Researcher: This site mixes greasy side chains with charged groups and glycine-containing loops, so a binder must cover nonpolar surface without stranding polar groups. The target is a carbohydrate kinase FGGY N-terminal domain-containing protein from the FCB group.

Target sequence: MRYALGIDLGTGSTKAVLIDESGDLIGRGQAEYPLYKPHLGWVEQDPEDWWRGLCESARQAIADIDPAQVACVGLSGQINGAVFVDRAGQPLQRVPIWLDHRSQAECNWAEQRAGDLLRERTLMRLGPVNTLAKVLWVKDHATDVYKQSRWMLLPKDWLRYRLTGQIAAEVSDASTTAAFDLHERQWSGEILEALEVNTELFQWSEP

Starting nanobody: EVQLVESGGGLVQAGGSLRLSCVASGITLSGKMMAWYRQPPGNERDWVATIQDGLSAYADSVKGRFTVSRDNAKNTLYLQMNSLEPEDTATYYCWDLHSFIWGQGTLVTVSS

In silico complex, binder last:
Amino acid sequence: MRYALGIDLGTGSTKAVLIDESGDLIGRGQAEYPLYKPHLGWVEQDPEDWWRGLCESARQAIADIDPAQVACVGLSGQINGAVFVDRAGQPLQRVPIWLDHRSQAECNWAEQRAGDLLRERTLMRLGPVNTLAKVLWVKDHATDVYKQSRWMLLPKDWLRYRLTGQIAAEVSDASTTAAFDLHERQWSGEILEALEVNTELFQWSEP
Amino acid sequence: EVQLVESGGGLVQAGGSLRLSCVASGITLSGKMMAWYRQPPGNERDWVATIQDGLSAYADSVKGRFTVSRDNAKNTLYLQMNSLEPEDTATYYCWDLHSFIWGQGTLVTVSS
């Protein structure tokens, strides 16, 4: 008997489901975690809470089977967060998530500097909800974090790194960051250079 | 095939209310990050609201007046717009942030 384990990293909780080869639900799990709001308009989460949520929900979902029977693990979940990690893959701060609105001034600056390019490459106006806005904020206001960072990862991709030891991006989640060229299907060096962002933060490999 | 269809737009006087709907097919909305954008006449598309997991965020210009919600059983996203102002006049689009799919939009005109 072989099973598939699906894990959804939600904003308020991580949920896990175990499905057999027929698609029948065999088990499920869930683990909740808090939001941190240290200032007006700031909303952060601790990525270690995400990891604990993944582990706890998964253990619940597979409680009645032999774990060796899990043939694959799928991840989905929240997007538009910005996880800054060092060369060891360790997060350098709590993660501003999609609910975080601290970066409006950075969005205004980016619109003046590269608004037409952003719309052309990404088909959206940059807003505080987008990952790129958070990167701009960290660049200007958390310079120690910015300089120590080797990569900026999306929430799901940091969890994938914890599971596999490898850093990779899925195209669908990257497309909402406002830093991804939809035609070239890669991070836009033009956007990043125009906004004075270190392009090496986005140099991920695909698995 | 993923498809998003907006409806509920129309002409309304300032101070009035409208409820927009976005019906999705080809995808399941449950758990996804969904958004409303609007494009005022002769202007660029602006973010209005985003929702995931019952949590929502709003642009400052609409906070307190607009509410985004979803009905997972009907696979439908809603935007309740109260206390409408002429500045809210725009074509409103729903958007699936994962698939980069836009609907055709629904026009809202707010007269004074």

Modeller: All structures and binding effects here are computed, not measured. Numbering runs sequentially along each chain, without an antibody scheme. The binder's CDR2 lies against target Thr11, Trp98 and Leu99, while CDR1 and CDR3 both reach target Ile79. Each design is built on the best so far, the template.

Researcher: Would Q52R help or hurt the interaction?

Modeller: It is predicted to hurt. In CDR2, Gln52 hydrogen-bonds to target Thr11 and rests against Gln78 and Trp98. With arginine, no reliable pose emerges. Its length or positive charge may suit these loops poorly. The template stays.

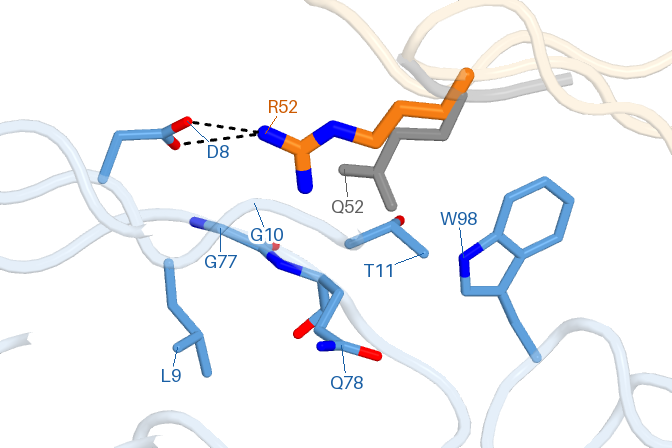
Q52R is shown near target Thr11, Gln78 and Trp98, with the old side chain gray, the new one orange and target residues blue. Only one of the repeated predictions is pictured each time, with dashes for its possible hydrogen bonds; the description keeps to bonds found in a majority of the models.

Researcher: Relative to the template, is L55Y a tighter or a looser binder?

Modeller: Tighter, by prediction. Leu55 in CDR2 touches target Thr11, Trp98 and Leu99. Tyrosine keeps those contacts and adds target Leu35, probably because its ring spans more of this largely nonpolar patch. Framework Glu44 also loses its closeness to the like-charged target Glu111 and its packing against Arg125. This design becomes the template.

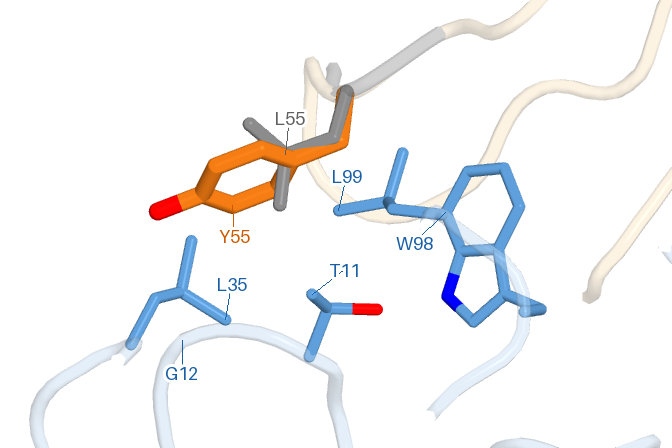
L55Y is shown beside target Thr11, Leu35, Trp98 and Leu99.

Researcher: Is binding lost with T50I, Y55T and H98T together?

Modeller: Yes, predicted binding declines sharply, and the binder cannot be placed with confidence. The changes remove the Tyr55 ring, alter CDR2's Thr50 against target Trp98, and replace CDR3's His98, which hydrogen-bonds to target Gly77, Ser172 and Asp173. The blame cannot be divided among them.

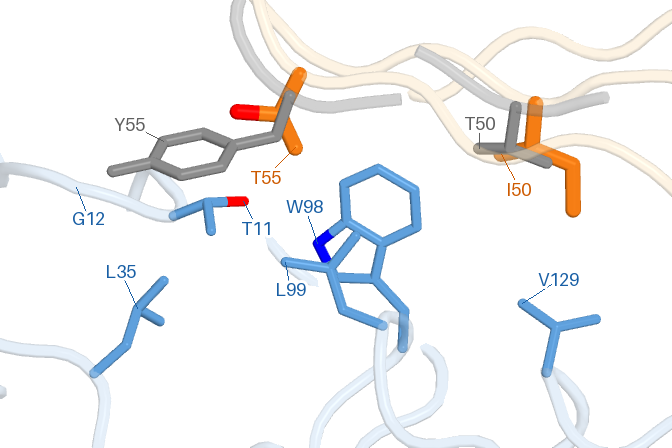
Y55T and T50I are shown with target Leu35, Trp98, Leu99 and Val129.

Researcher: Would you expect T50L to help the binder engage?

Modeller: No, it is expected to hinder engagement. Leucine keeps threonine's contact with target Trp98 and adds Val129, so the contacts alone don't explain the decline. Perhaps the larger side chain fits awkwardly. Thr50 stays.

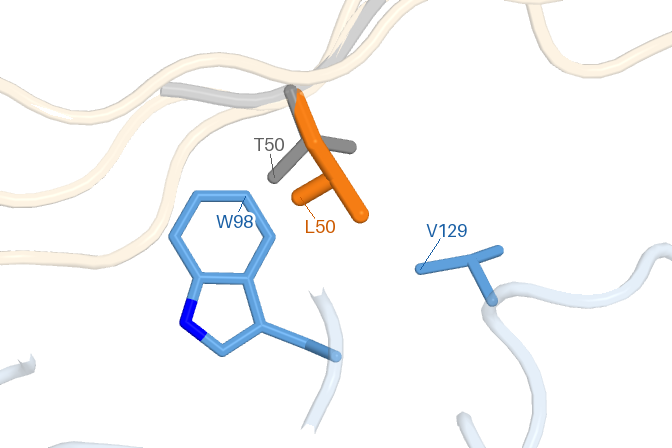
T50L is shown next to target Trp98 and Val129.

Researcher: If Q52E goes in, what happens to binding?

Modeller: Predicted binding increases. Glutamate keeps the hydrogen bond to target Thr11, adds one to its backbone, and leans on Trp98 instead of Gln78. A carboxylate is a good acceptor for backbone NH groups, which may outweigh repulsion from nearby target Asp8. Glu52 joins Tyr55 in the template.

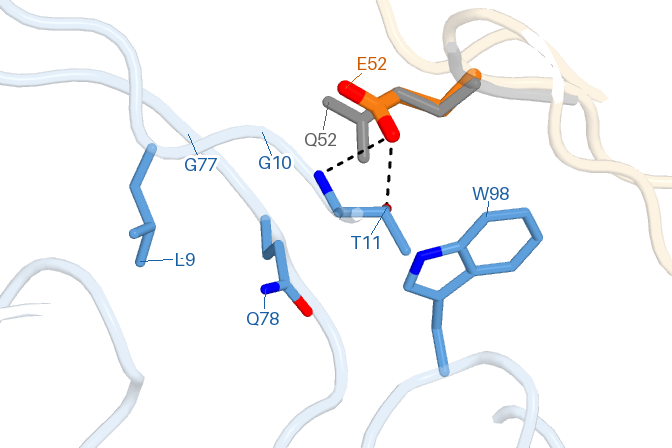
Q52E is shown among target Gly10, Thr11, Gln78 and Trp98.

Researcher: Tighter or looser after E52I, D53H and Y55R?

Modeller: Far looser in the prediction, with no dependable pose. Isoleucine cannot make Glu52's side-chain hydrogen bonds, histidine cannot reproduce Asp53's salt bridge to target Lys15, and arginine brings charge where Tyr55 covers nonpolar surface. Any of these CDR2 changes could contribute.

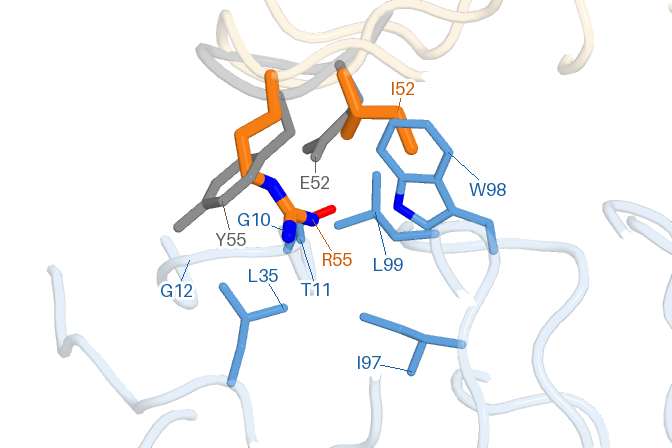
E52I and Y55R are laid onto the earlier design's pose, near target Thr11, Leu35 and Trp98.

Researcher: Would Y55N help or hurt?

Modeller: Hurt, as modelled. Asparagine still meets target Trp98 and Leu99 but gives up Thr11, Gly12 and Leu35, all of which tyrosine touches in this template. It seems too short to bridge those loops. Binder Glu52 is no longer close to target Asp8, but that does not rescue the design.

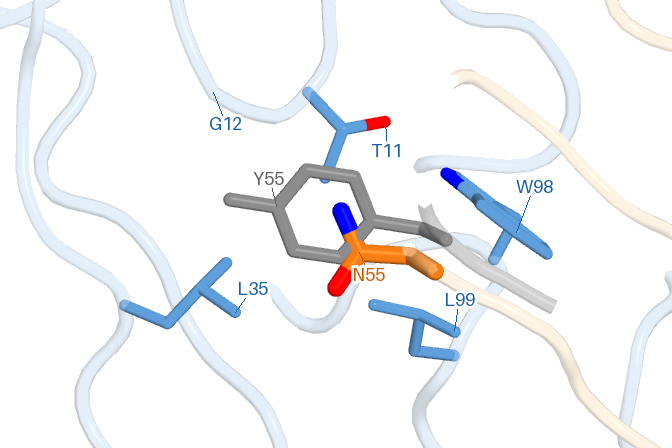
Y55N is shown with target Thr11, Gly12, Leu35, Trp98 and Leu99.

Researcher: Compared with the template, does L97F bind more tightly or more loosely?

Modeller: More loosely, by prediction. At this CDR3 position, both side chains touch target Ile79 and Thr176. However, binder His98 loses its hydrogen bonds to the target's Gly77 backbone and Asp173, and binder Met33 loses target Gln78. The bulkier ring may displace its neighbours, and Leu97 stays.

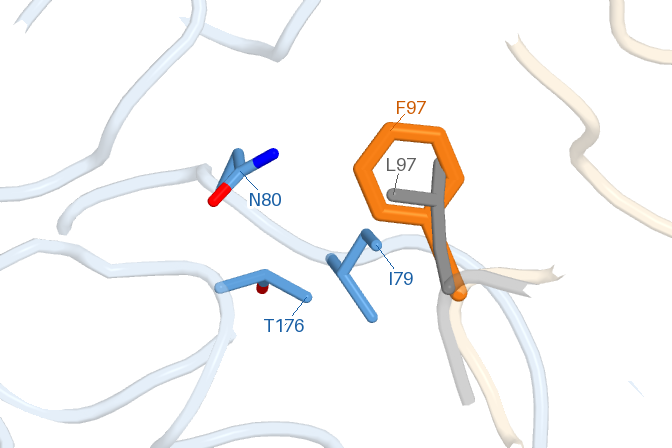
L97F is shown beside target Ile79, Asn80 and Thr176.

Researcher: Is binding lost with Y55H, S56T and Y58K?

Modeller: Yes, computed binding declines. His55 retains target Thr11, Trp98 and Leu99 but misses Gly12 and Leu35, although binder Ala57 gains contact with Leu99. CDR2 positions 56 and 58 only graze the target before and after. The smaller ring is a plausible cause, but it is not tested alone.

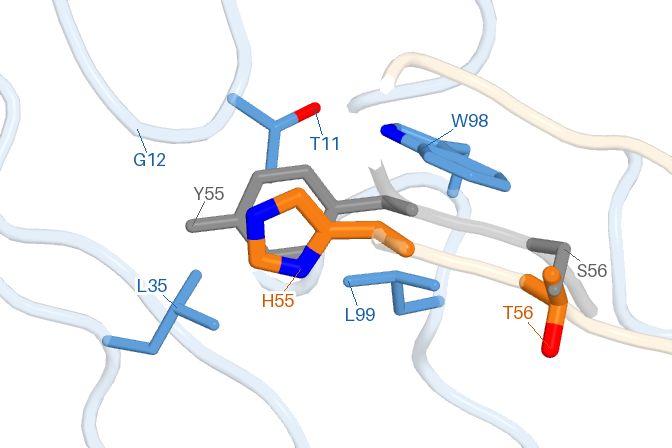
Y55H and S56T are shown near target Thr11, Leu35, Trp98 and Leu99.

Researcher: Would you expect Y55V to improve engagement?

Modeller: No, I expect it to hinder. Like asparagine, valine reaches only target Trp98 and Leu99. Binder Glu52 picks up target Gly10, but that does not compensate. A short polar residue and a short greasy one both fare worse than tyrosine, suggesting that reach matters.

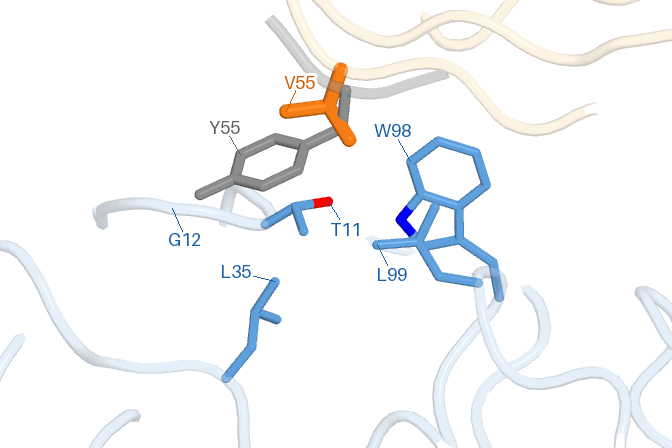
Y55V is shown with target Gly12, Leu35, Trp98 and Leu99.

Researcher: What happens to binding with E52H, Y55D and H98G?

Modeller: Predicted binding falls steeply, leaving no trustworthy pose to inspect. The binder gives up its carboxylate at target Thr11, its ring reaching target Leu35, and the histidine that bonds to target Gly77 and Asp173. Their separate costs are unknown.

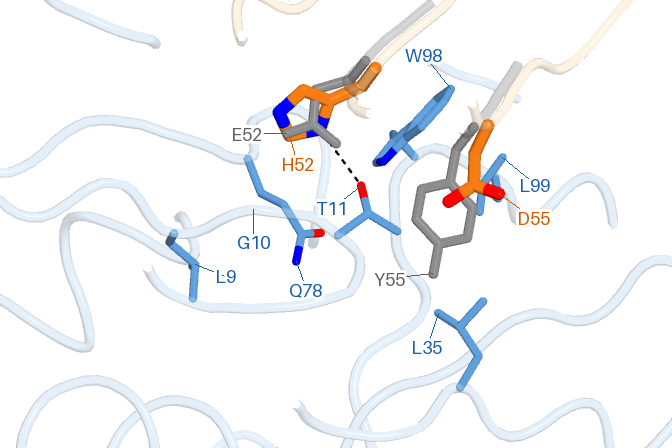
E52H and Y55D are shown among target Thr11, Leu35, Gln78 and Trp98.

Researcher: Tighter or looser after G31N, Y58W and H98I?

Modeller: Looser, as computed. Ile98 only brushes the target, and its side chain cannot replace histidine's hydrogen bonds to target Gly77 and Asp173. Binder Met33 also loses target Gln78. Position 31 in CDR1 and position 58 remain marginal, so the lost hydrogen bonds are a likely explanation, though H98I is not isolated.

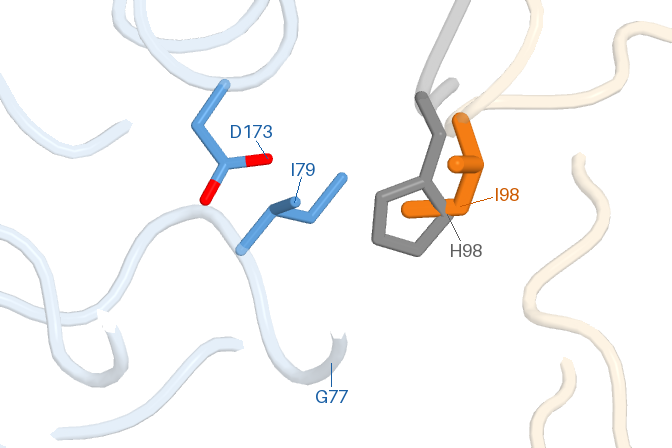
H98I is shown beside target Gly77, Ile79 and Asp173.

Researcher: Would Y55K help or hurt the interaction?

Modeller: It is predicted to hurt badly. Tyrosine's contacts run from target Thr11 across to Leu35, Trp98 and Leu99, whereas the lysine design has no reliable placement. Length alone appears insufficient: a flexible, charged chain is probably a poor substitute for a flat ring here.

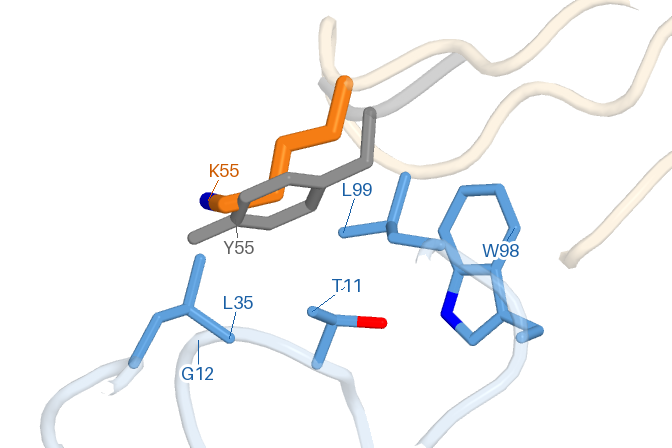
Y55K is shown near target Thr11, Leu35, Trp98 and Leu99.

Researcher: Relative to the template, is the design with M33F, L97I and S99G tighter or looser?

Modeller: Tighter, by prediction. Phe33 in CDR1 keeps methionine's contacts with target Gly77's neighbours Gln78 and Ile79, and with Trp98, and now touches Gly77 itself. In CDR3, Ile97 keeps target Ile79 but loses Thr176, position 99 makes no lasting contact either way, and Phe100 loses target Leu182. The new ring may lie more snugly against the loop, but no single change can take the credit. All three enter the template.

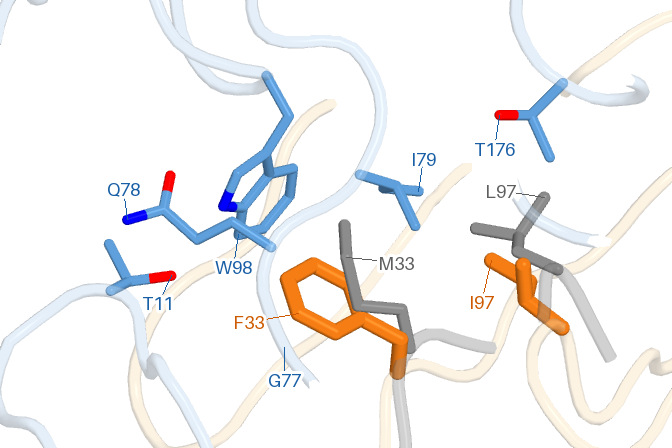
M33F and L97I are shown with target Gly77, Gln78, Ile79, Trp98 and Thr176.

Researcher: Is binding lost with G54E?

Modeller: No, predicted binding is about the same. Neither residue at this CDR2 position contacts the target consistently, which may explain the tolerance. Binder Glu52 loses its proximity to target Asp8 without evident benefit. The template keeps Gly54.

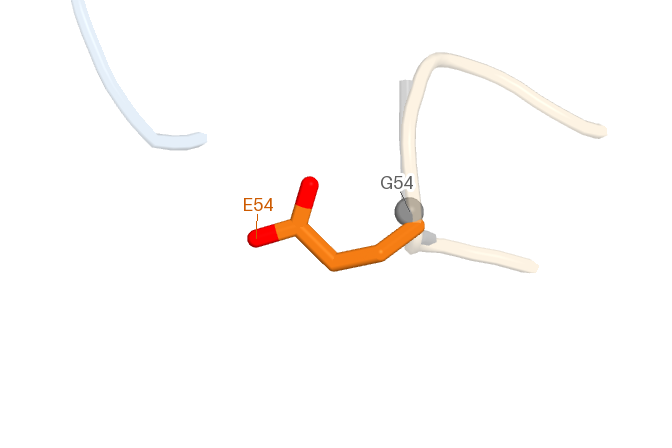
G54E is shown with no target residue close enough to draw.

Researcher: Which design is best overall?

Modeller: The one carrying M33F, Q52E, L55Y, L97I and S99G. It is predicted to bind far better than the start, with moderate confidence in its modelled interface.

Final sequence: EVQLVESGGGLVQAGGSLRLSCVASGITLSGKFMAWYRQPPGNERDWVATIEDGYSAYADSVKGRFTVSRDNAKNTLYLQMNSLEPEDTATYYCWDIHGFIWGQGTLVTVSS

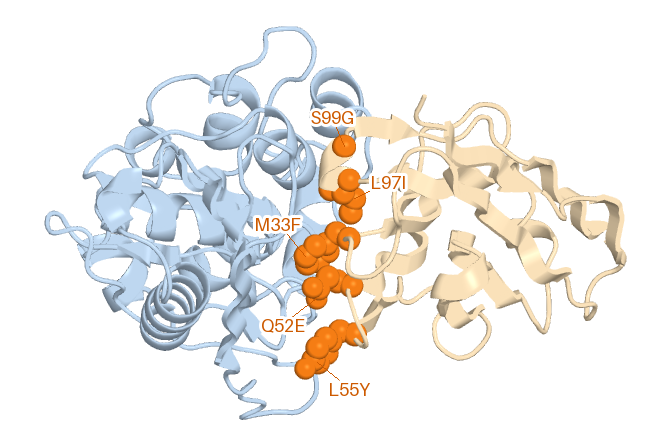
The whole final complex shows the target in pale blue, the binder in pale orange and side chains that differ from the start as orange spheres.

Researcher: What does this target want from a binder?

Modeller: The predictions favor a broad aromatic side chain at binder position 55, with tyrosine spanning target Thr11, Gly12, Leu35, Trp98 and Leu99, and a hydrogen-bond acceptor at 52, with glutamate engaging target Thr11. Single changes support both. They also favor Phe33, Ile97 and Gly99 as a set, with the first two supplying nonpolar contact around target Ile79. Keeping His98 for the target's Gly77 backbone and Asp53 for its Lys15 looks useful, though that evidence is indirect.

They disfavor short side chains or lysine at 55, arginine at 52, leucine in place of the small Thr50, and phenylalanine at 97. Extra bulk seems to pay only where it reaches new surface and has room to fit.